# Design review: a minibinder against a gamma-glutamylcyclotransferase family protein

The target is a gamma-glutamylcyclotransferase family protein from Thiomicrorhabdus.

Target sequence: MRVKGRITCKSPMNHCFTYGTLMCQEIMQEVCGDSFHSVPGQITGFSRRCIQGEYYPGILASTEDTVEGVLYLDVSSQAWRRLDVFEGEQYQRQWVAVQLENGSTLMAETYVIRTEFIDVLDNKKWSFDDFLKNGKTHFQSQYSGYEAIDTETV

Starting binder sequence: MSPLQLFVYVKVSMKLNQYFPDMEIFMVLAELLTAESPEEMIEILEEVIELIEEKAEDKSEKEKKRAQKVIEFIEEMIELIEEEIAQ

A model of the two together, with the target as the first chain:
């Protein structure tokens, strides 16, 4: 029998893996109302796709791809509530194993598009560099999640 | 990482997140990403089954049924790996 890890409390301070617009620290801070330490990481078994007509992406399971992103550490319960409202009904949280540059693995939650919305995904893979150059200003001015967190939280 | 290893990891991850999500269980499952043999993969999956059974003991009948769906799927994956060993 392998040695198990210790029993964890389901703390609201879970790590948050981001693979899209929230990789931008400015956007993450706007949404959460706070800042968190972050490190680069990647997840195996997902493909990051464009969403038709949008500047933000979704991920879906894939047996051949990895997704690089930013892992935010010890995200507070209030931040998680704001993130849930910001991401809206299209996404749900899932556990993922985040592989770090040093070879270690940390558990996190990430936002995965719900199956009932999967038809909005394009076959085109989403690019963070392209977002920074061409989409960020539009996203910050137009995405309805910003209005949703203003009406629900603070 | 072998194609079989990645396939099993992704499929079990999907079932676990869908039917019986749990961080501790997922942490053990993620050891598949670094497994060095089919025999090690089976050991990891058997430990995942044990954890699911342990955590399901005090759950409702609805949650126990969800746990059983994941266990049955993992047993199918073990059979697949065993077939590959036998060649």
């Amino acid at each position: 029998m392998r040695v198990k890890g210790r029993i964890t409390c389901k703390s609201p301070m879970n790590h948050c893996f981001t693979y899209g617009t929230l990789m931008c620290q400015e956007i993450m801070q706007e949404v959460c109302g706070d800042s968190f330490h972050s490190v680069p990481g990647q997840i195996t078994g997902f493909s990051r796709r464009c969403i038709q007509g949008e500047y933000y992406p979704g991920i879906l399971a894939s047996t051949e791809d990895t997704v690089e992103g930013v892992l935010y550490l010890d995200v507070s319960s209030q931040a998680w509530r704001r993130l849930d409202v910001f991401e809206g009904e299209q996404y749900q949280r899932q556990w993922v194993a985040v592989q770090l540059e040093n070879g270690s693995t940390l558990m996190a939650e990430t936002y995965v598009i719900r199956t009932e919305f999967i038809d909005v995904l394009d076959n085109k893979k989403w690019s963070f560099d392209d977002f920074l150059k061409n989409g960020k200003t539009h996203f910050q001015s137009q995405y309805s999640g910003y209005e949703a967190i203003d009406t629900e939280t603070v | 990482m072998s194609p079989l290893q990645l396939f099993v990891y992704v499929k079990v991850s999907m079932k676990l997140n869908q039917y019986f999500p749990d961080m501790e269980i997922f942490m053990v499952l993620a050891e598949l990403l670094t497994a060095e043999s089919p025999e090690e993969m089976i050991e990891i999956l058997e430990e995942v089954i044990e954890l699911i059974e342990e955590k399901a003991e005090d759950k409702s009948e609805k949650e126990k049924k969800r746990a059983q769906k994941v266990i049955e799927f993992i047993e199918e994956m073990i059979e697949l790996i065993e077939e590959e060993i036998a060649q």

All structures and outcomes here are computed predictions, and none has been checked by experiment.

## 1. Glu24Leu and Glu54Phe

With Glu24Leu in helix 2 and Glu54Phe in helix 3, the mutant scores far below the starting binder, which remains the template for further substitutions. Neither position holds a lasting contact with the target, before or after. Binder Val10 gains a contact with target Gly45, but that does not explain the loss. Exposing hydrophobic side chains in place of charged ones may be the cost.

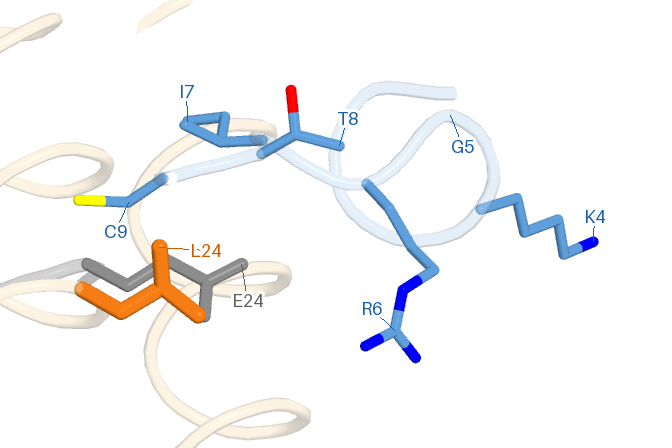
Glu24Leu, with the old side chain in gray, the new one in orange and target residues Lys4 to Cys9 in blue. These views use one predicted model apiece and draw its polar contacts as dashes; the description keeps to bonds found in a majority of the models.

## 2. Met23Pro and Phe26Met

Met23Pro and Phe26Met, both in helix 2, have a positive predicted effect, and this mutant becomes the template. Both positions still lie against target strand residues Trp95 and Met107. Position 26 gives up target Val96, while binder Met27 gains target Thr105. Proline may steady the start of the helix, and flexible methionine may fit the strands more easily than a ring, but their contributions cannot be separated.

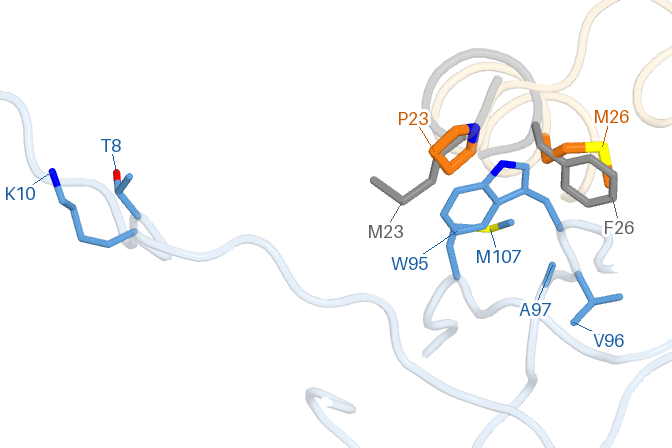
Met23Pro and Phe26Met, with target Trp95, Val96, Ala97 and Met107.

## 3. Val10Asn and Leu33Asn

Val10Asn in helix 1 and Leu33Asn in helix 2 make predicted binding much weaker. Val10 rests against target loop residues Gly45 and Thr63, whereas asparagine only grazes that patch. Position 33 lets go of target Thr44, and binder Pro23 loses target Met107, although binder Glu47 picks up target Arg2. The polar amides probably cannot replace the hydrophobic packing of valine and leucine.

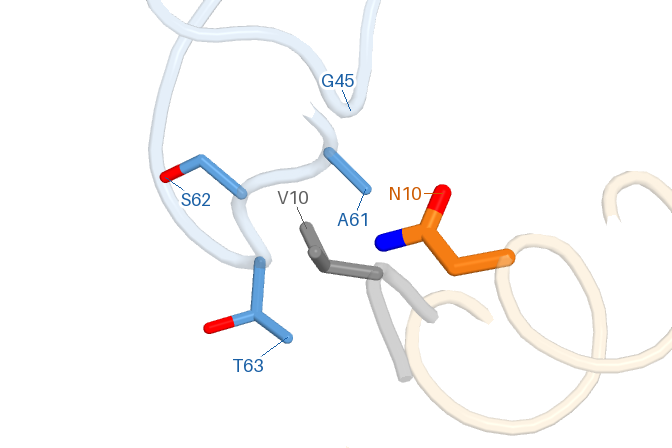
Val10Asn, with target Gly45, Ala61, Ser62 and Thr63.

## 4. Val10Glu and Leu33Glu

The predicted effect of Val10Glu with Leu33Glu is strongly negative. The binder can no longer be placed reliably, so its new contacts are unknown. A plausible cause is the cost of burying carboxylates where aliphatic side chains meet uncharged target Thr44, Gly45 and Thr63.

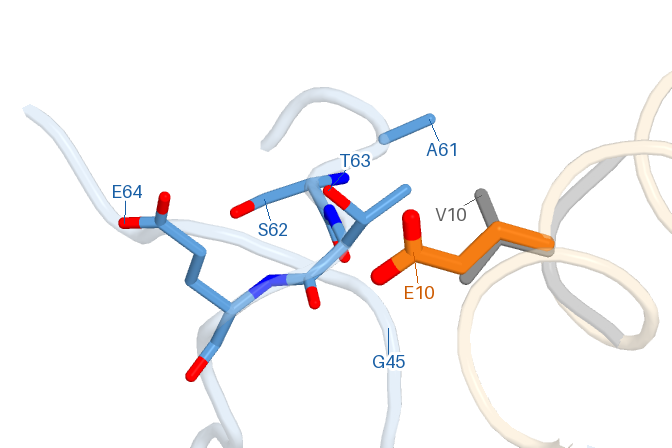
Val10Glu laid onto the template's pose, with target Gly45 and Ala61 to Glu64.

## 5. Leu6Arg and Met14Gln

Leu6Arg and Met14Gln, both in helix 1, leave predicted affinity about the same, and the template stays. Leu6 leans on target Thr63; arginine instead meets target Thr44 and hydrogen-bonds to target Thr66 and the backbone of Thr63, Glu64 and Asp65. Gln14 keeps methionine's contact with target Ala61. Binder Tyr9 and Leu33 gain target Thr44 and Gln99 respectively, while binder Pro23 loses target Met107. The added hydrogen bonds may only repay the cost of taking polar groups out of water.

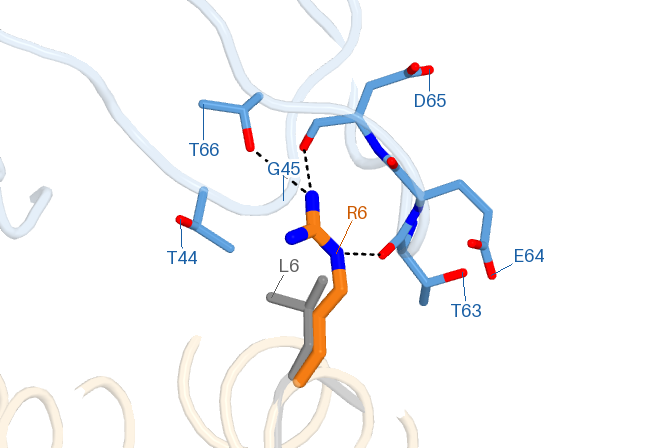
Leu6Arg, with the template laid onto the new pose and target Thr44 and Thr63 to Thr66.

## 6. Leu6Ser and Ala30Trp

Carrying Leu6Ser and Ala30Trp, this mutant scores roughly level with the template and is not kept. Serine loosens the contact with target Thr63. In helix 2, where alanine scarcely reaches target Ala97, tryptophan covers both that residue and target Thr105. A gain may offset a loss, or both changes may matter little.

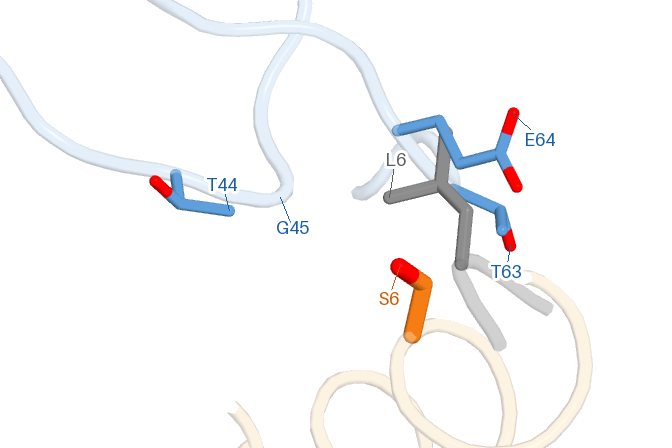
Leu6Ser, with target Thr44, Gly45, Thr63 and Glu64.

## 7. Leu6Phe and Asn17Arg

Pairing Leu6Phe with Asn17Arg in helix 1 gives much lower predicted affinity and no dependable binding geometry. In the template, Asn17 sits against target Gln94 and hydrogen-bonds to the backbone of target Trp95. Arginine may be too long to reproduce this, though a rigid ring at position 6 could also crowd target Thr63.

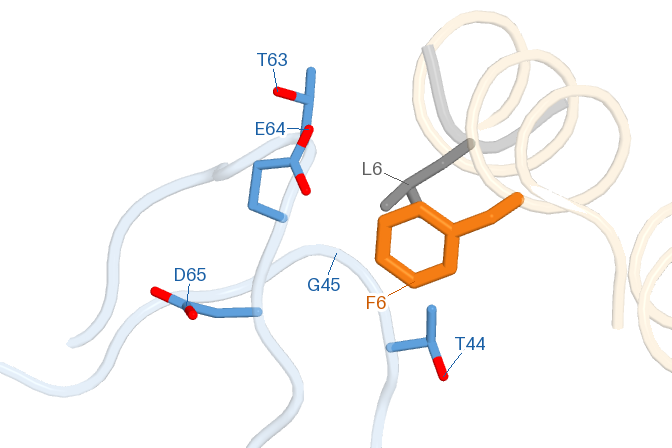
Leu6Phe, with target Thr44, Gly45 and Thr63 to Asp65.

## 8. Val10Leu and Met27Ile

Val10Leu and Met27Ile put the mutant far below the template. Leu10 retains target Gly45 but loses Thr63, and Ile27, in helix 2, retains target Met107 but trades Thr105 for Met13. The binder moves, pulling its Met14, Pro23 and Leu33 away from target Ala61, Met107 and Thr44 respectively. Both substitutions preserve hydrophobicity, which suggests that shape matters at one or both sites.

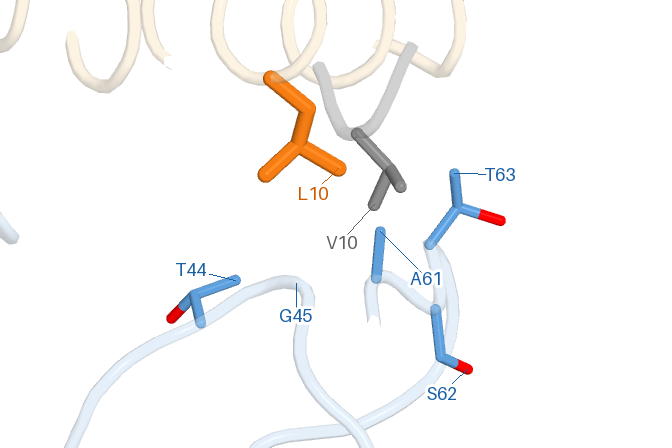
Val10Leu, with target Thr44, Gly45 and Ala61 to Thr63.

## 9. Gln18Glu and Leu32Met

With Gln18Glu in helix 1 and Leu32Met in helix 2, predicted binding is stronger, and both join Pro23 and Met26 in the new template. Neither position engages the target consistently, before or after. Binder Met27 adds a contact with target Leu106, perhaps through a small adjustment of helix 2, but the contacts do not reveal how either substitution might help.

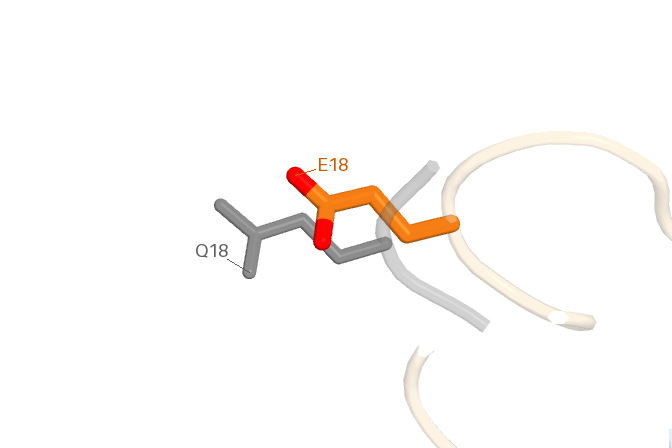
Gln18Glu, with no target residue near enough to be drawn.

## 10. Met27Val and Leu33Gln

Met27Val and Leu33Gln have a large negative predicted effect. Methionine spans target Thr105, Leu106 and Met107, while the shorter valine reaches only the last. Gln33 exchanges packing against target Thr44 for a hydrogen bond to target Gln99, and binder Glu31 forms a salt bridge with target Arg2. These polar gains apparently fail to make up for the lost packing.

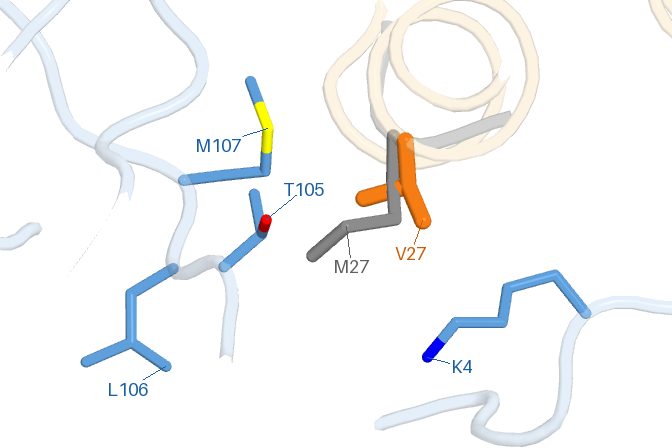
Met27Val, with target Lys4, Thr105, Leu106 and Met107.

## 11. Val10His and Met26Ile

After Val10His and Met26Ile, predicted affinity is far lower. Histidine leaves target Thr63, hydrogen-bonds to the backbone of target Gly45 and touches target Phe46 and Ala61. Ile26 keeps target Trp95 and Met107. The binder settles differently: its Leu6 gains target Ser62, its Met14 loses target Ala61, and its Met27 loses target Thr105 and Leu106. The bulkier residue at position 10 may displace the helices, as leucine may in mutant 8.

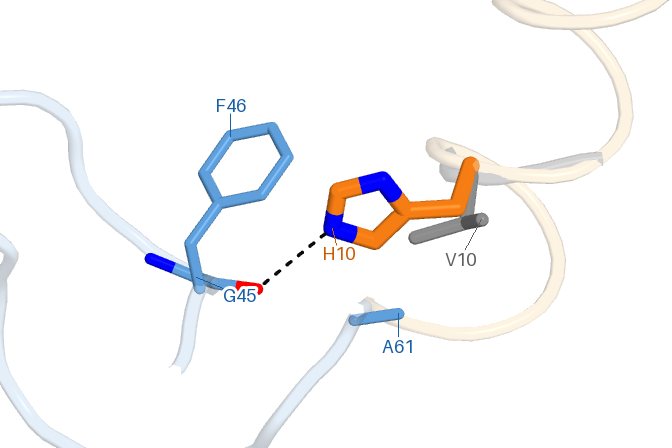
Val10His, with the template laid onto the new pose and target Gly45, Phe46 and Ala61.

## 12. Val10His and Pro23Val

Val10His combined with Pro23Val also scores far below the template. Histidine again bonds to the backbone of target Gly45, and Val23 keeps proline's partners, target Trp95 and Met107. As the binder moves, its Asn17 gains packing against target Trp95, but its Met26 loses target Met107 and its Met27 loses target Thr105 and Leu106. The repeated displacement points to histidine, although it is never tested alone.

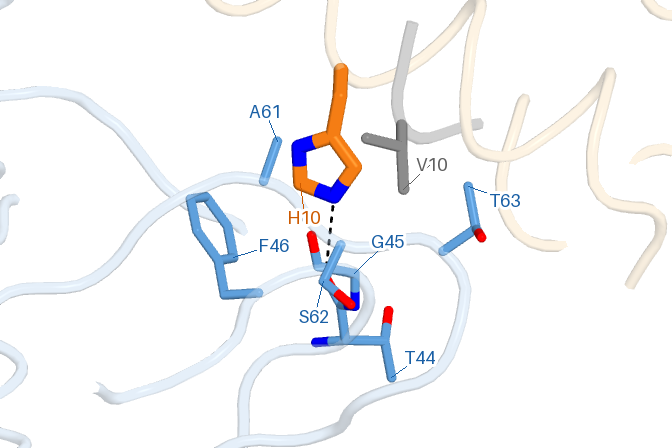
Val10His, with target Thr44 to Phe46 and Ala61 to Thr63.

## 13. Pro23Tyr and Glu47Ser

For Pro23Tyr with Glu47Ser, predicted binding is much weaker. Tyrosine holds target Trp95 but not Met107, and serine removes the salt bridge from helix 3 to target Lys4. In the altered pose, binder Leu33 gains target Gln99, binder Met26 loses target Met107, and binder Met27 loses target Thr105 and Leu106. The ring's bulk, the missing charge pair or both could be responsible.

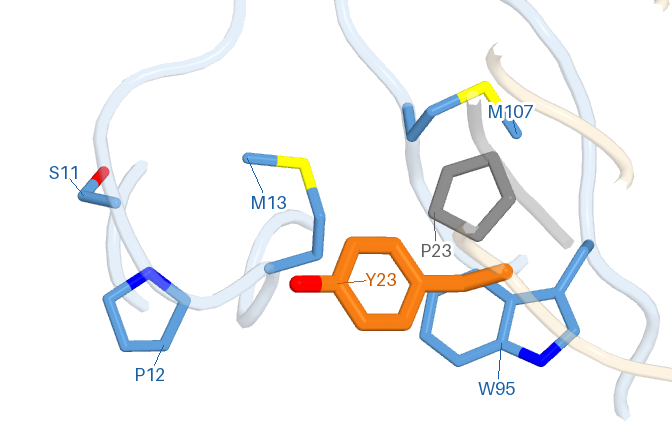
Pro23Tyr, with target Ser11 to Met13, Trp95 and Met107.

## 14. Asn17Val and Asp22Phe

Asn17Val and the loop substitution Asp22Phe sharply lower predicted affinity, leaving the binder's placement uncertain. Valine's side chain cannot hydrogen-bond to the backbone of target Trp95, so this result and mutant 7 both fit a need for asparagine. Asp22 only skims that tryptophan, but replacing it might also unsettle the start of helix 2.

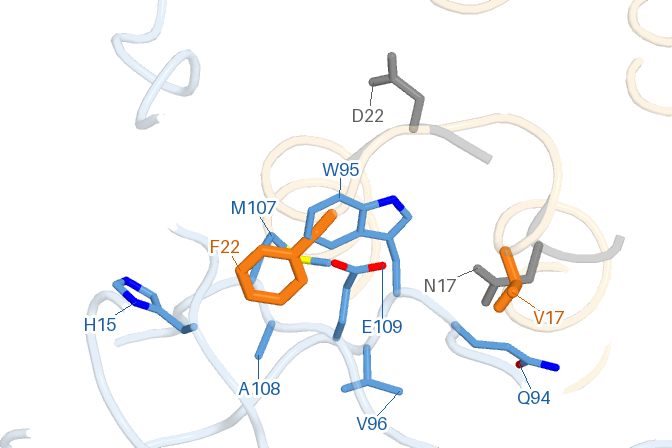
Asn17Val and Asp22Phe laid onto the template's pose, with target Gln94 to Val96 and Met107 to Glu109.

## 15. Pro23Arg and Val28Ala

The predicted effect of Pro23Arg and Val28Ala, both in helix 2, is negative. Arginine preserves the contacts with target Trp95 and Met107, and position 28 has no stable target partner in either form. However, binder Met26 loses target Met107, and binder Met27 loses target Thr105 and Leu106. The same losses accompany valine and tyrosine at position 23, suggesting that proline helps seat this helix.

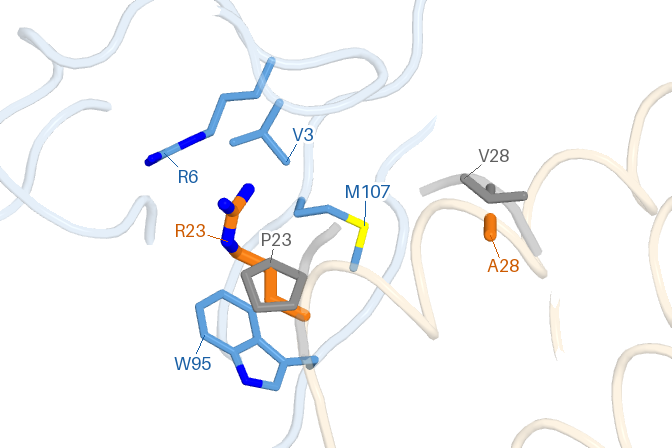
Pro23Arg and Val28Ala, with target Val3, Arg6, Trp95 and Met107.

## What the target wants from a binder

The best design is mutant 9, carrying Gln18Glu, Met23Pro, Phe26Met and Leu32Met. It scores far above the starting binder, and its interface is predicted with confidence.

Final binder sequence: MSPLQLFVYVKVSMKLNEYFPDPEIMMVLAEMLTAESPEEMIEILEEVIELIEEKAEDKSEKEKKRAQKVIEFIEEMIELIEEEIAQ

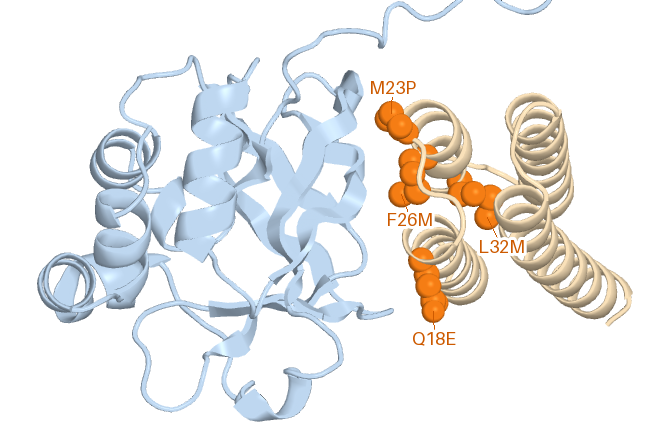
The final complex, with the target in pale blue, the binder in pale orange and side chains that differ from the start as orange spheres.

On binder helix 1, the predictions favor a compact hydrophobic valine at position 10, against target Gly45 and Thr63, and asparagine at 17, bonding to the backbone of target Trp95. Binder Leu6 and Met14, on target Thr63 and Ala61, appear more tolerant of polar replacements.

On helix 2, they favor proline at 23 with methionine at 26 over target Trp95 and Met107, a long, flexible methionine at 27 along target Thr105 to Met107, and leucine at 33 against target Thr44. Binder Glu47 adds a salt bridge to target Lys4, and binder Glu18 and Met32 are favored as a pair despite lacking direct contacts.

Because every mutant carries paired substitutions, advice on single positions is an inference. The predictions argue against larger or polar residues at 10, replacing Asn17, beta-branched residues at 27, polar residues at 33, and making 24 and 54 hydrophobic together. Above all, they favor preserving the packing of both helices over adding hydrogen bonds at its expense.